The starting design is a nanobody that sits against a helix and a neighbouring loop of its target, an MPN domain-containing protein from Mucoromycotina. Every structure and outcome here is a computed prediction, untested by experiment.

Target sequence: MSIQYKVSPRAYALPILHAAKYSSSTVCGVLLGKVDAQEVEVVSAIPFFHHWTALTPMLETALQQAEIYATLNDLKIVGWYQANEHDDDVTVHDNAIKVTDLIRQRIPQAVIFIVDDRKTDSSDKKESSILPYIFSENQWRANKLAFTKESNFGFTYEETVPKVRGLFSTSAYNKVVDFDDHLEDVSLDWFTSPELKI

Starting nanobody: QVQLVESGGGLVQAGGTLKLSCAASGSLAKMYAVAWYRQAPGKQRELVASIFSGDLTLYADSVKGRFTISKDNAENTLYLRMNSLKPEDTAVYYCKAVSPGDLFGDQYWGQGTQVTVSS

Modelled complex:
Amino acid sequence: MSIQYKVSPRAYALPILHAAKYSSSTVCGVLLGKVDAQEVEVVSAIPFFHHWTALTPMLETALQQAEIYATLNDLKIVGWYQANEHDDDVTVHDNAIKVTDLIRQRIPQAVIFIVDDRKTDSSDKKESSILPYIFSENQWRANKLAFTKESNFGFTYEETVPKVRGLFSTSAYNKVVDFDDHLEDVSLDWFTSPELKI
Amino acid sequence: QVQLVESGGGLVQAGGTLKLSCAASGSLAKMYAVAWYRQAPGKQRELVASIFSGDLTLYADSVKGRFTISKDNAENTLYLRMNSLKPEDTAVYYCKAVSPGDLFGDQYWGQGTQVTVSS
Repeated sequence: MSIQYKVSPRAYALPILHAAKYSSSTVCGVLLGKVDAQEVEVVSAIPFFHHWTALTPMLETALQQAEIYATLNDLKIVGWYQANEHDDDVTVHDNAIKVTDLIRQRIPQAVIFIVDDRKTDSSDKKESSILPYIFSENQWRANKLAFTKESNFGFTYEETVPKVRGLFSTSAYNKVVDFDDHLEDVSLDWFTSPELKI
Repeated sequence: QVQLVESGGGLVQAGGTLKLSCAASGSLAKMYAVAWYRQAPGKQRELVASIFSGDLTLYADSVKGRFTISKDNAENTLYLRMNSLKPEDTAVYYCKAVSPGDLFGDQYWGQGTQVTVSS
């Protein structure tokens, strides 16, 4: 049985814009969505860090608060996203595996999104900047055909990639708020990034 | 174990103001989150406003700019001040708290208070 993944414009945009805002840093966060027997709909994301340090008390706090937010809004944490510091590094690092293994204990269909920064400037206006990984056969496997007709990953809106690329020209990435930002100014809404219109 | 009791509901004319209270038997300052929900007749319960640790407040789009959530930690009371009320705001309003407990906390609900907005 093949699980289908549907990704909203907001769930696609936030990891990419987060990476653009903090382009010299590793960034990460969680994916929020809805799950049924044959489908995972990834509806949003919550940015966590641009000052990444593995296995910190702040990670536990961010995960707890994100889970409470998700539950209050009838959503689940369905994955993790990360943009690695080096722009050609699209691999899943141990820190992402450890966090996502915790998510898999609750949501077996959990996904990892790795941002490929080099594809944000691609001449192919439909080429995705996200490389999804799914846990299969006891390992995390890249879905290199994601968002094509041959894959089980699609968008809820067909023009998602061009739409998000258009957001770069407006410097929309400056409106992303992550948990690190919230720690410095507790009035900042890192759950919804309300000034970011997608 | 936390008990939550709402009060302050009633009948109000459109454009009016109402302030709901939710008295908690436990410390609101220590809650992971506190929230107001509402349920209109025939509809599912929906989140209206919430406060997370660190005092971050969040609002549903339908009430932004009109409603204000607040808490008084000394009185262990959560409030919802509702301005510019519309008939569409007619609902039973419920208080919710997420207290420290297991990893994601224990959830508690009040019994609700009726708000009716007449045109």

Residues are numbered sequentially along each chain, not by an antibody scheme. The nanobody's Phe52, in CDR2, rests on a hydrophobic patch formed by target Ile68, Tyr69, Leu72 and Phe191. Nanobody Leu56 and Leu58 reach the target loop at Asp189 and Phe191, while CDR1, CDR3 and framework residues Tyr37 and Leu47 meet the helix. This is the first working design, and each mutant is built from the working design of the moment. All mutations are in the nanobody.

Q: Histidine goes in place of Tyr32, alanine in place of Ser50 and isoleucine in place of Leu56. Tyr32 lies against target Gln64 and Ile68, Ser50 grazes target Leu72, and Leu56 meets target Asp189 and Phe191. How should this mutant rank?

A: Far below the working design in predicted binding. No reliable pose emerges, so contacts cannot show which mutation matters.

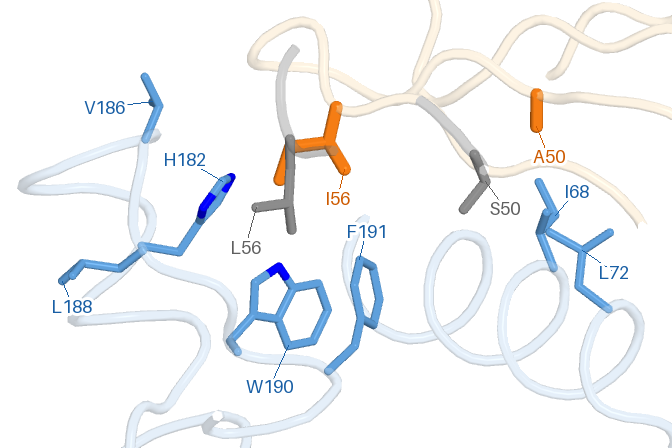
Isoleucine in place of Leu56 and alanine in place of Ser50 near target Leu72 and Phe191, with old side chains gray, new ones orange and target residues blue. The close-ups each come from a single predicted structure, whose polar contacts are dashed; a bond that most other predictions lack is treated as absent in the text.

Q: Phe52 covers the hydrophobic patch, and Lys96 leans on target Leu72. With leucine in place of each, would the nanobody lose grip?

A: Yes, its grip is predicted to loosen greatly, with no settled placement. Leucine may fill the patch poorly, or the lysine may be missed.

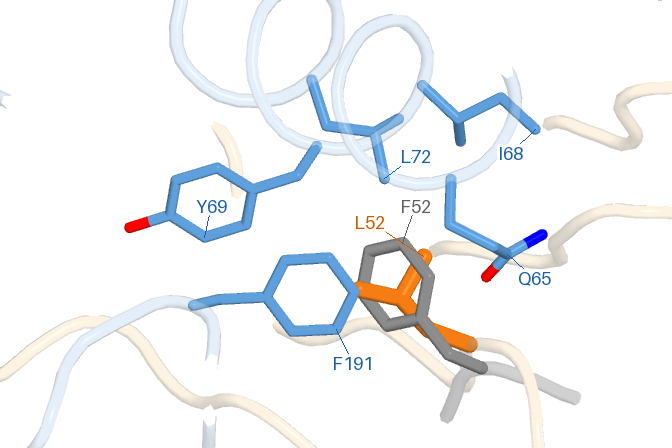
Leucine in place of Phe52, with target Ile68, Tyr69, Leu72 and Phe191.

Q: Tyr32 touches target Gln64 and Ile68, while Leu58 touches target Tyr69, Asp189 and Phe191. What is the impact of leucine in place of Tyr32 and valine in place of Leu58?

A: Strongly negative for predicted binding, and the pose is uncertain. Both side chains shrink and may fall short of their partners.

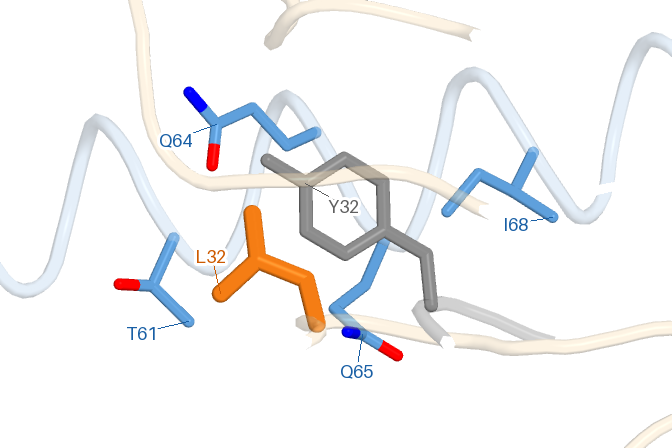
Leucine in place of Tyr32, with target Gln64 and Ile68.

Q: Ser50 grazes target Leu72, Val98 rests on target Ile68, and the backbone of Leu103 hydrogen-bonds to target Gln64. Where does a mutant rank with tyrosine in place of Ser50, aspartate in place of Val98 and arginine in place of Leu103?

A: Far lower in computed binding, without a dependable pose. A charge beside hydrophobic target Ile68 is one plausible cost.

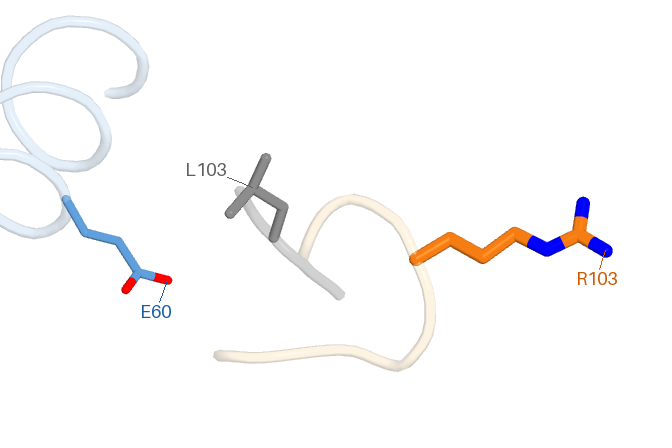
Arginine in place of Leu103, overlaid on the earlier pose, with target Glu60.

Q: Leu58 spans target Tyr69, Asp189 and Phe191, and Leu103 bonds to target Gln64 through its backbone. Would alanine in place of Leu58 and methionine in place of Leu103 cost grip?

A: Yes, a great deal is expected to go. The placement is unresolved, though alanine presumably gives up much of leucine's packing.

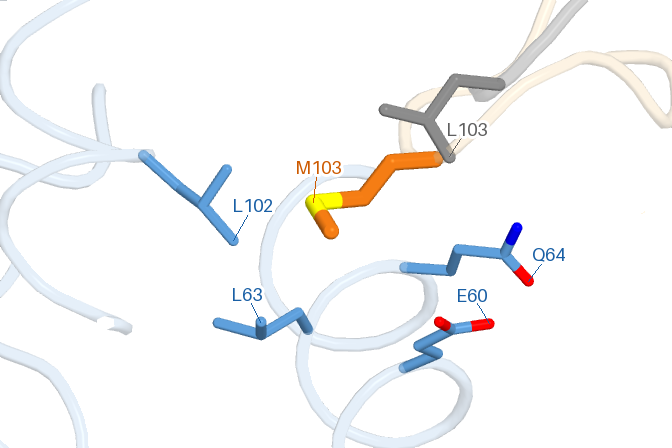
Methionine in place of Leu103, with target Leu63 and Gln64.

Q: Val98 contacts target Ile68, and Leu103 has its backbone bond to target Gln64. How do isoleucine in place of Val98 and glycine in place of Leu103 affect binding?

A: Positively, by prediction, and both join the working design. Ile98 lies on target Thr71 and Leu72, and nanobody Gln107 gains target Thr71. Gly103 has no lasting contact, and nanobody Phe104 leaves target Gln64. Fuller packing further along the helix may outweigh those losses.

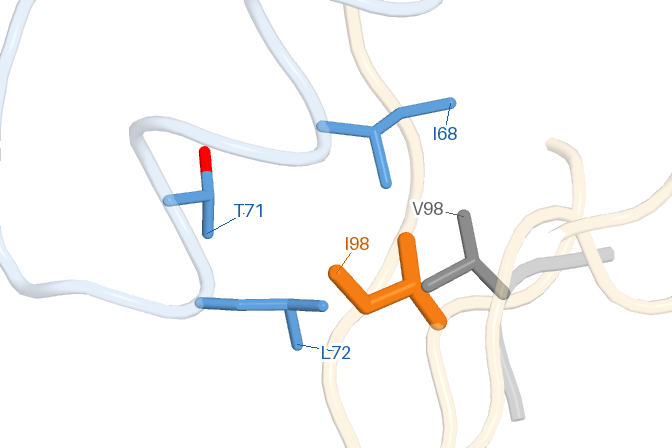
Isoleucine in place of Val98, with target Ile68, Thr71 and Leu72.

Q: Leu56 now touches target His182 and Phe191, while Gly105 has no regular partner. How does a mutant rank with isoleucine in place of Leu56 and leucine in place of Gly105?

A: Higher in modelled binding, so it becomes the working design. Ile56 keeps target Phe191, and Leu105 covers target Glu67 and Ile68 as nanobody Phe104 leaves Glu67. Nanobody Ala33 and Ser50 gain target Leu72, and Ser53 gains target Gln65. The added leucine plausibly fills spare room along the helix.

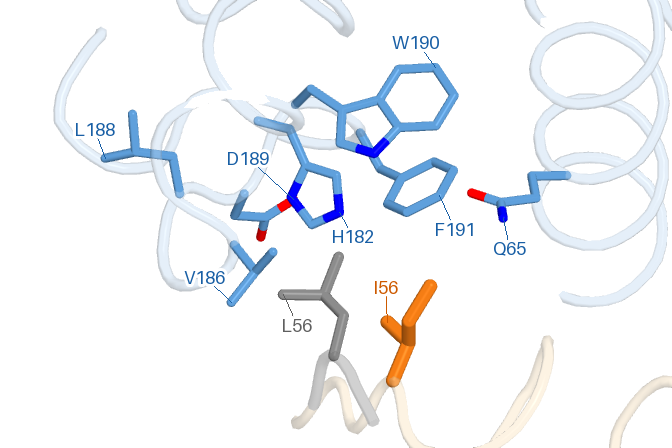
Isoleucine in place of Leu56, with target His182 and Phe191.

Q: Tyr32 now hydrogen-bonds to target Gln64 and touches target Ile68, while Leu58 rests on target Tyr69. Would grip suffer with asparagine in place of Tyr32 and isoleucine in place of Leu58?

A: Yes, it is predicted to loosen. Ile58 adds target Phe191, but Asn32 keeps only target Ile68, and nanobody Ser50 loses target Leu72. Asparagine may be too short to make tyrosine's hydrogen bond.

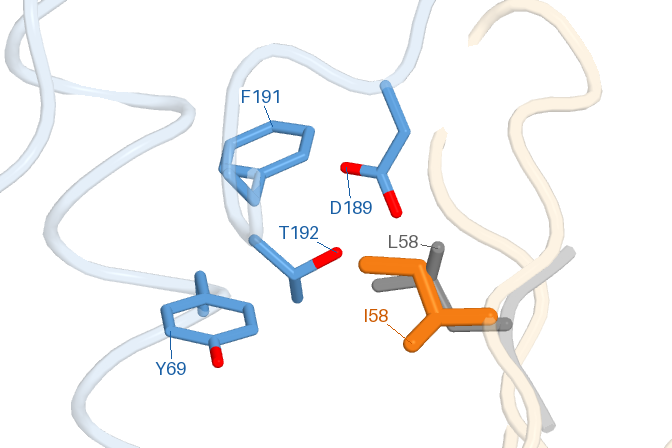
Isoleucine in place of Leu58, with target Tyr69 and Phe191.

Q: Leu58 touches target Tyr69, and Lys96 hydrogen-bonds to the backbone of target Thr71. What is the effect of tyrosine in place of Leu58 and arginine in place of Lys96?

A: Negative for computed binding. Arg96 keeps the bond and adds a salt bridge to target Asp74, and nanobody Ser53 trades packing for a hydrogen bond to target Gln65. However, Tyr58 finds no stable partner and Ile56 leaves target Phe191. The polar gains apparently do not repay the lost hydrophobic contact.

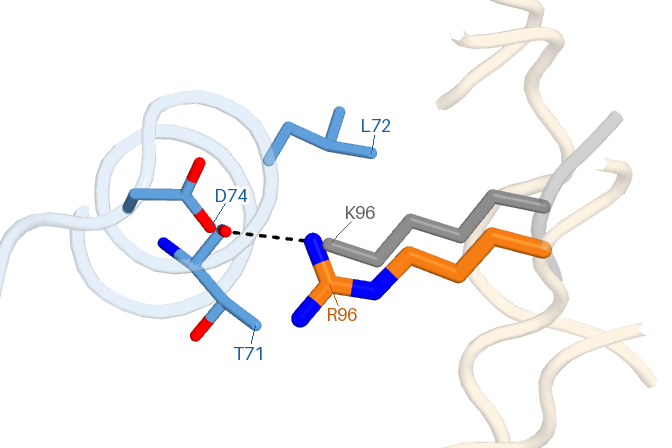
Arginine in place of Lys96, with target Thr71 and Asp74.

Q: Phe52 spans the hydrophobic patch, and Ile98 meets target Thr71 and Leu72. Where do isoleucine in place of Phe52 and phenylalanine in place of Ile98 put the mutant?

A: Far below the working design in predicted binding. The pose shifts: Phe98 keeps the same partners, but Ile52 reaches only target Leu72, and nanobody Tyr37 loses its hydrogen bond to that residue's backbone. The bulky new ring may push the nanobody out of position.

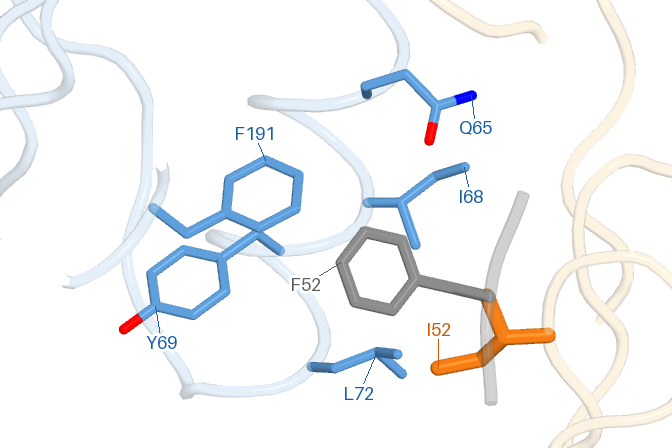
Isoleucine in place of Phe52, with target Ile68, Tyr69, Leu72 and Phe191.

Q: Phe52 sits on the patch, while Asp55 and Asp106 have no consistent contacts. Would the nanobody lose grip with isoleucine in place of Phe52, serine in place of Asp55 and tyrosine in place of Asp106?

A: No, its grip is expected to tighten, and all three are carried forward. Ile52 covers the whole patch here, suggesting that the previous mutant's trouble involves Phe98. Ser55 hydrogen-bonds to target Gln65 and Ile56 gains target Asp189, though Tyr106 stays unengaged and some packing elsewhere is lost. Removing two negative charges may also suit a site bearing target Glu67 and Asp189.

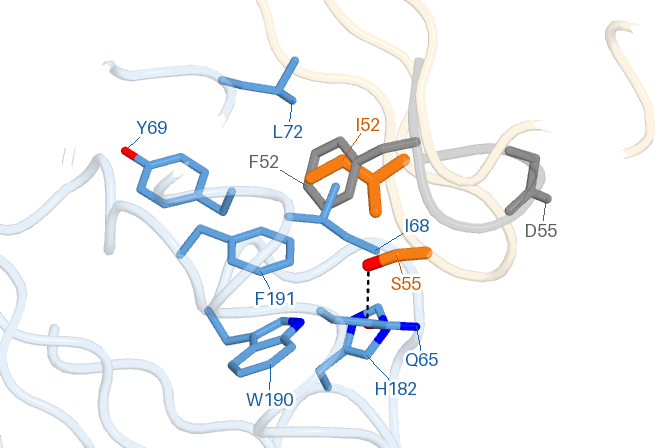
Isoleucine in place of Phe52 and serine in place of Asp55, with target Gln65, Tyr69 and Phe191.

Q: Ala35 brushes target Leu72, Ile98 contacts target Thr71 and Leu72, and Leu105 covers target Glu67, Ile68 and Thr71. What is the impact of threonine in place of Ala35, valine in place of Ile98 and asparagine in place of Leu105?

A: Sharply negative for modelled binding, with no trustworthy pose. CDR3 probably loses hydrophobic surface it needs against the helix.

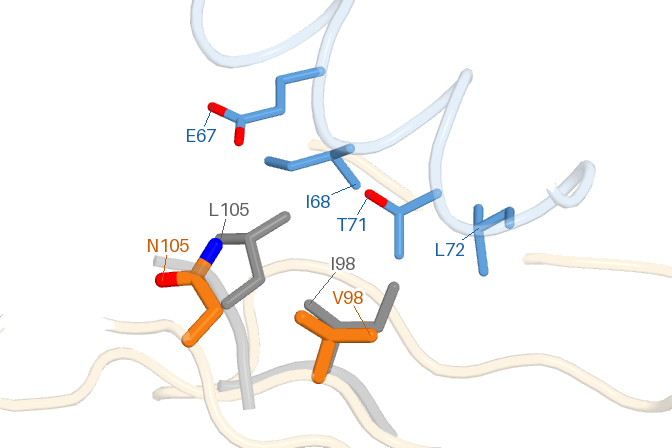
Asparagine in place of Leu105 and valine in place of Ile98, overlaid on the earlier pose, with target Ile68 and Thr71.

Q: Ser53 only just reaches target Gln65, and Leu58 lies on target Tyr69. How does a mutant rank with proline in place of Ser53 and tryptophan in place of Leu58?

A: Much lower in predicted binding. Pro53 meets target Ile68, but Trp58 merely skims target Asp189. Neighbouring CDR2 residues lose contacts with target Gln65, Tyr69 and Phe191, suggesting that proline's rigidity or tryptophan's bulk unseats the loop.

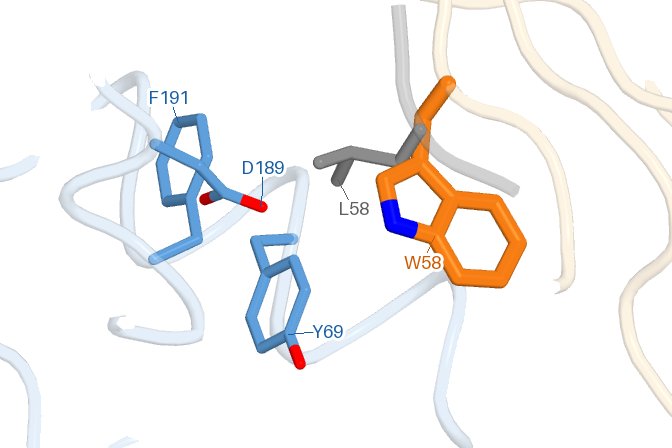
Tryptophan in place of Leu58, with target Tyr69, Asp189 and Phe191.

Q: Ile52 covers the patch, Ser53 brushes target Gln65, and Leu105 lies along target Glu67, Ile68 and Thr71. Would grip weaken with phenylalanine in place of Ile52, isoleucine in place of Ser53 and valine in place of Leu105?

A: Yes, greatly, by prediction. Phe52 retains the patch and Ile53 meets target Gln65, but Val105 hardly reaches the helix. Nanobody Ser55 loses its hydrogen bond and Ile56 leaves the target loop. These losses around the patch probably explain the drop.

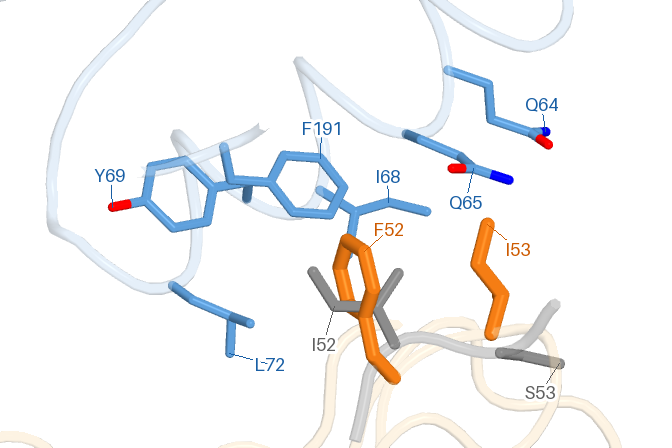
Phenylalanine in place of Ile52 and isoleucine in place of Ser53, with target Gln65, Ile68 and Tyr69.

Q: Ala35 lightly contacts target Leu72, and Lys96 now only skims target Thr71 and Leu72. How do tyrosine in place of Ala35 and glutamine in place of Lys96 affect binding?

A: Very negatively, as computed. The nanobody adopts a different pose, with Tyr35 on target Gln65 and Gln96 grazing target Gln65 and His182. The earlier pose may have no room for tyrosine.

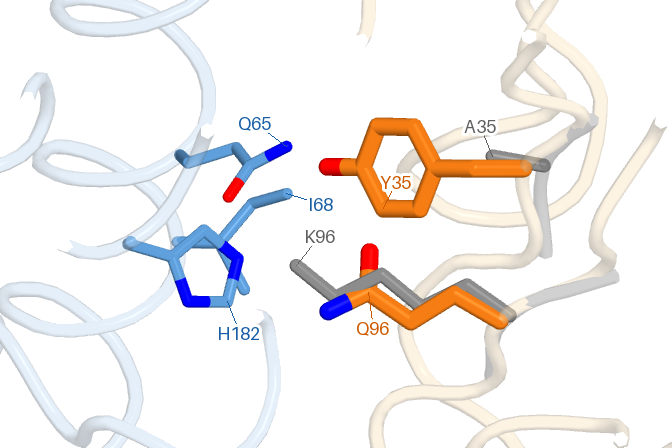
Tyrosine in place of Ala35 and glutamine in place of Lys96, with the old binder overlaid on the new pose near target Gln65 and His182.

Q: Ile52 occupies the patch, and Leu58 touches target Tyr69. Where does a mutant rank with proline in place of Ile52 and arginine in place of Leu58?

A: Below the working design in expected binding. Arg58 forms a salt bridge with target Asp189 and touches target Phe191, and new hydrogen bonds appear elsewhere. Yet Pro52 scarcely reaches the patch, and nanobody Ser55 and Ile56 lose their partners. Again, polar gains seem a poor trade for central packing.

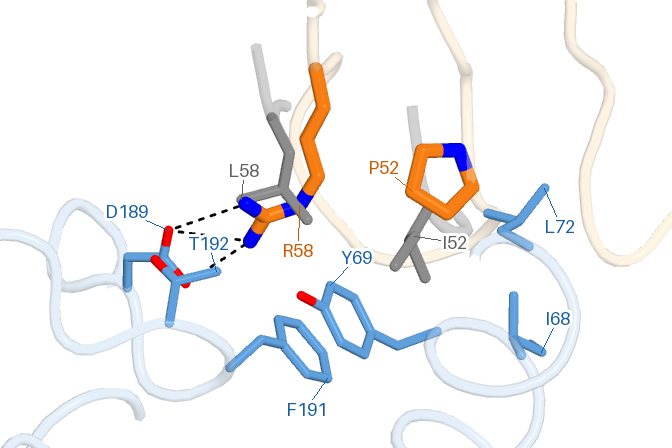
Proline in place of Ile52 and arginine in place of Leu58, with target Leu72, Asp189 and Phe191.

Q: Ser50 grazes target Leu72, Ile56 meets target Asp189 and Phe191, and Leu105 covers target Glu67, Ile68 and Thr71. Would methionine in place of Ser50, tyrosine in place of Ile56 and asparagine in place of Leu105 cost grip?

A: Yes, the predicted loss is large. Met50 contacts target Tyr69 and Leu72, and Tyr56 hydrogen-bonds to target Asp189 while keeping Phe191. But Asn105 disengages and Ser55 loses its bond. As with the other replacements of Leu105, lost helix coverage is a likely contributor.

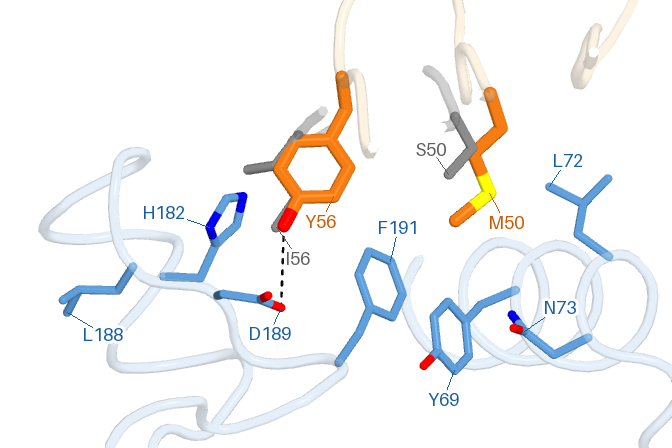
Tyrosine in place of Ile56 and methionine in place of Ser50, with target Tyr69, Leu72 and Asp189.

Q: Tyr32 hydrogen-bonds to target Gln64, Ser55 does so to target Gln65, and Ile56 rests on target Asp189 and Phe191. What is the effect of phenylalanine in place of Tyr32, tyrosine in place of Ser55 and serine in place of Ile56?

A: Negative for modelled binding. Tyr55 nestles against target His182, Trp190 and Phe191, bonding to Asp189 and the Trp190 backbone. Phe32 keeps tyrosine's packing but lacks its hydroxyl, and Ser56 makes no lasting contact. Those losses may outweigh the gains.

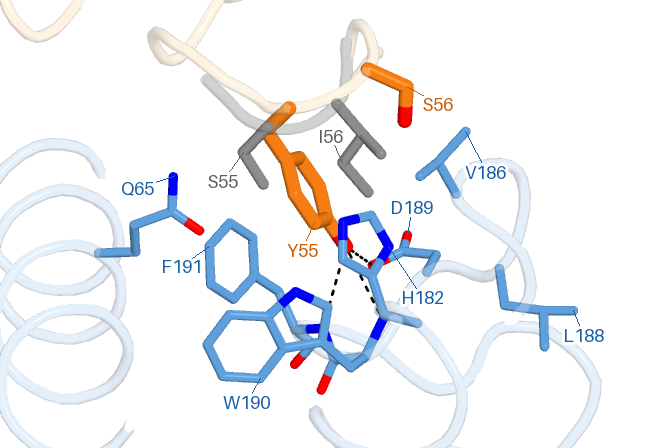
Tyrosine in place of Ser55 and serine in place of Ile56, with target His182, Asp189, Trp190 and Phe191.

The best design overall carries Ile52, Ser55, Ile56, Ile98, Gly103, Leu105 and Tyr106. It is predicted to bind far better than the start, with a confidently modelled interface.

Final nanobody: QVQLVESGGGLVQAGGTLKLSCAASGSLAKMYAVAWYRQAPGKQRELVASIISGSITLYADSVKGRFTISKDNAENTLYLRMNSLKPEDTAVYYCKAISPGDGFLYQYWGQGTQVTVSS

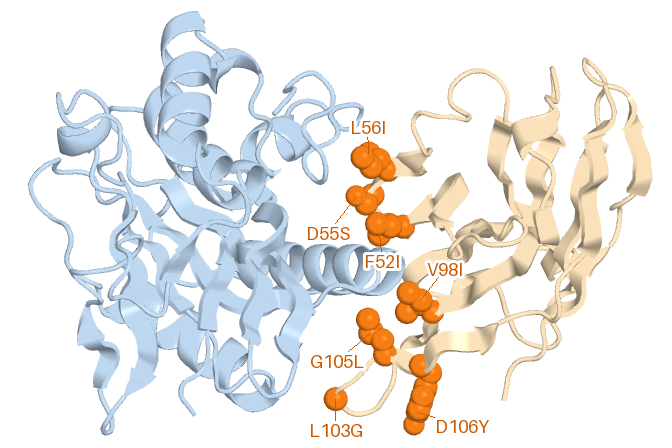
The final complex, with the target pale blue, the binder pale orange and side chains that differ from the start as orange spheres.

The predictions favor a binder that covers target Ile68, Tyr69, Leu72 and Phe191 with closely fitting hydrophobic side chains. In CDR2, that means isoleucine or phenylalanine at 52, isoleucine at 56 and leucine at 58. In CDR3, isoleucine at 98 and leucine at 105 extend the coverage to target Glu67 and Thr71. Hydrogen bonds surround this core: Tyr32 to target Gln64, Ser55 and the Gly54 backbone to target Gln65, Tyr37 to the target Leu72 backbone, and the Gly103 backbone to target Arg106.

Because the mutations come in groups, each single preference is an inference. Taken together, the predictions disfavor shorter or polar side chains at 105, a charge or large ring at 98, bulk at 35, proline at 52 or 53, and replacing Tyr32 or Leu58. They also disfavor gaining a salt bridge at the expense of hydrophobic packing.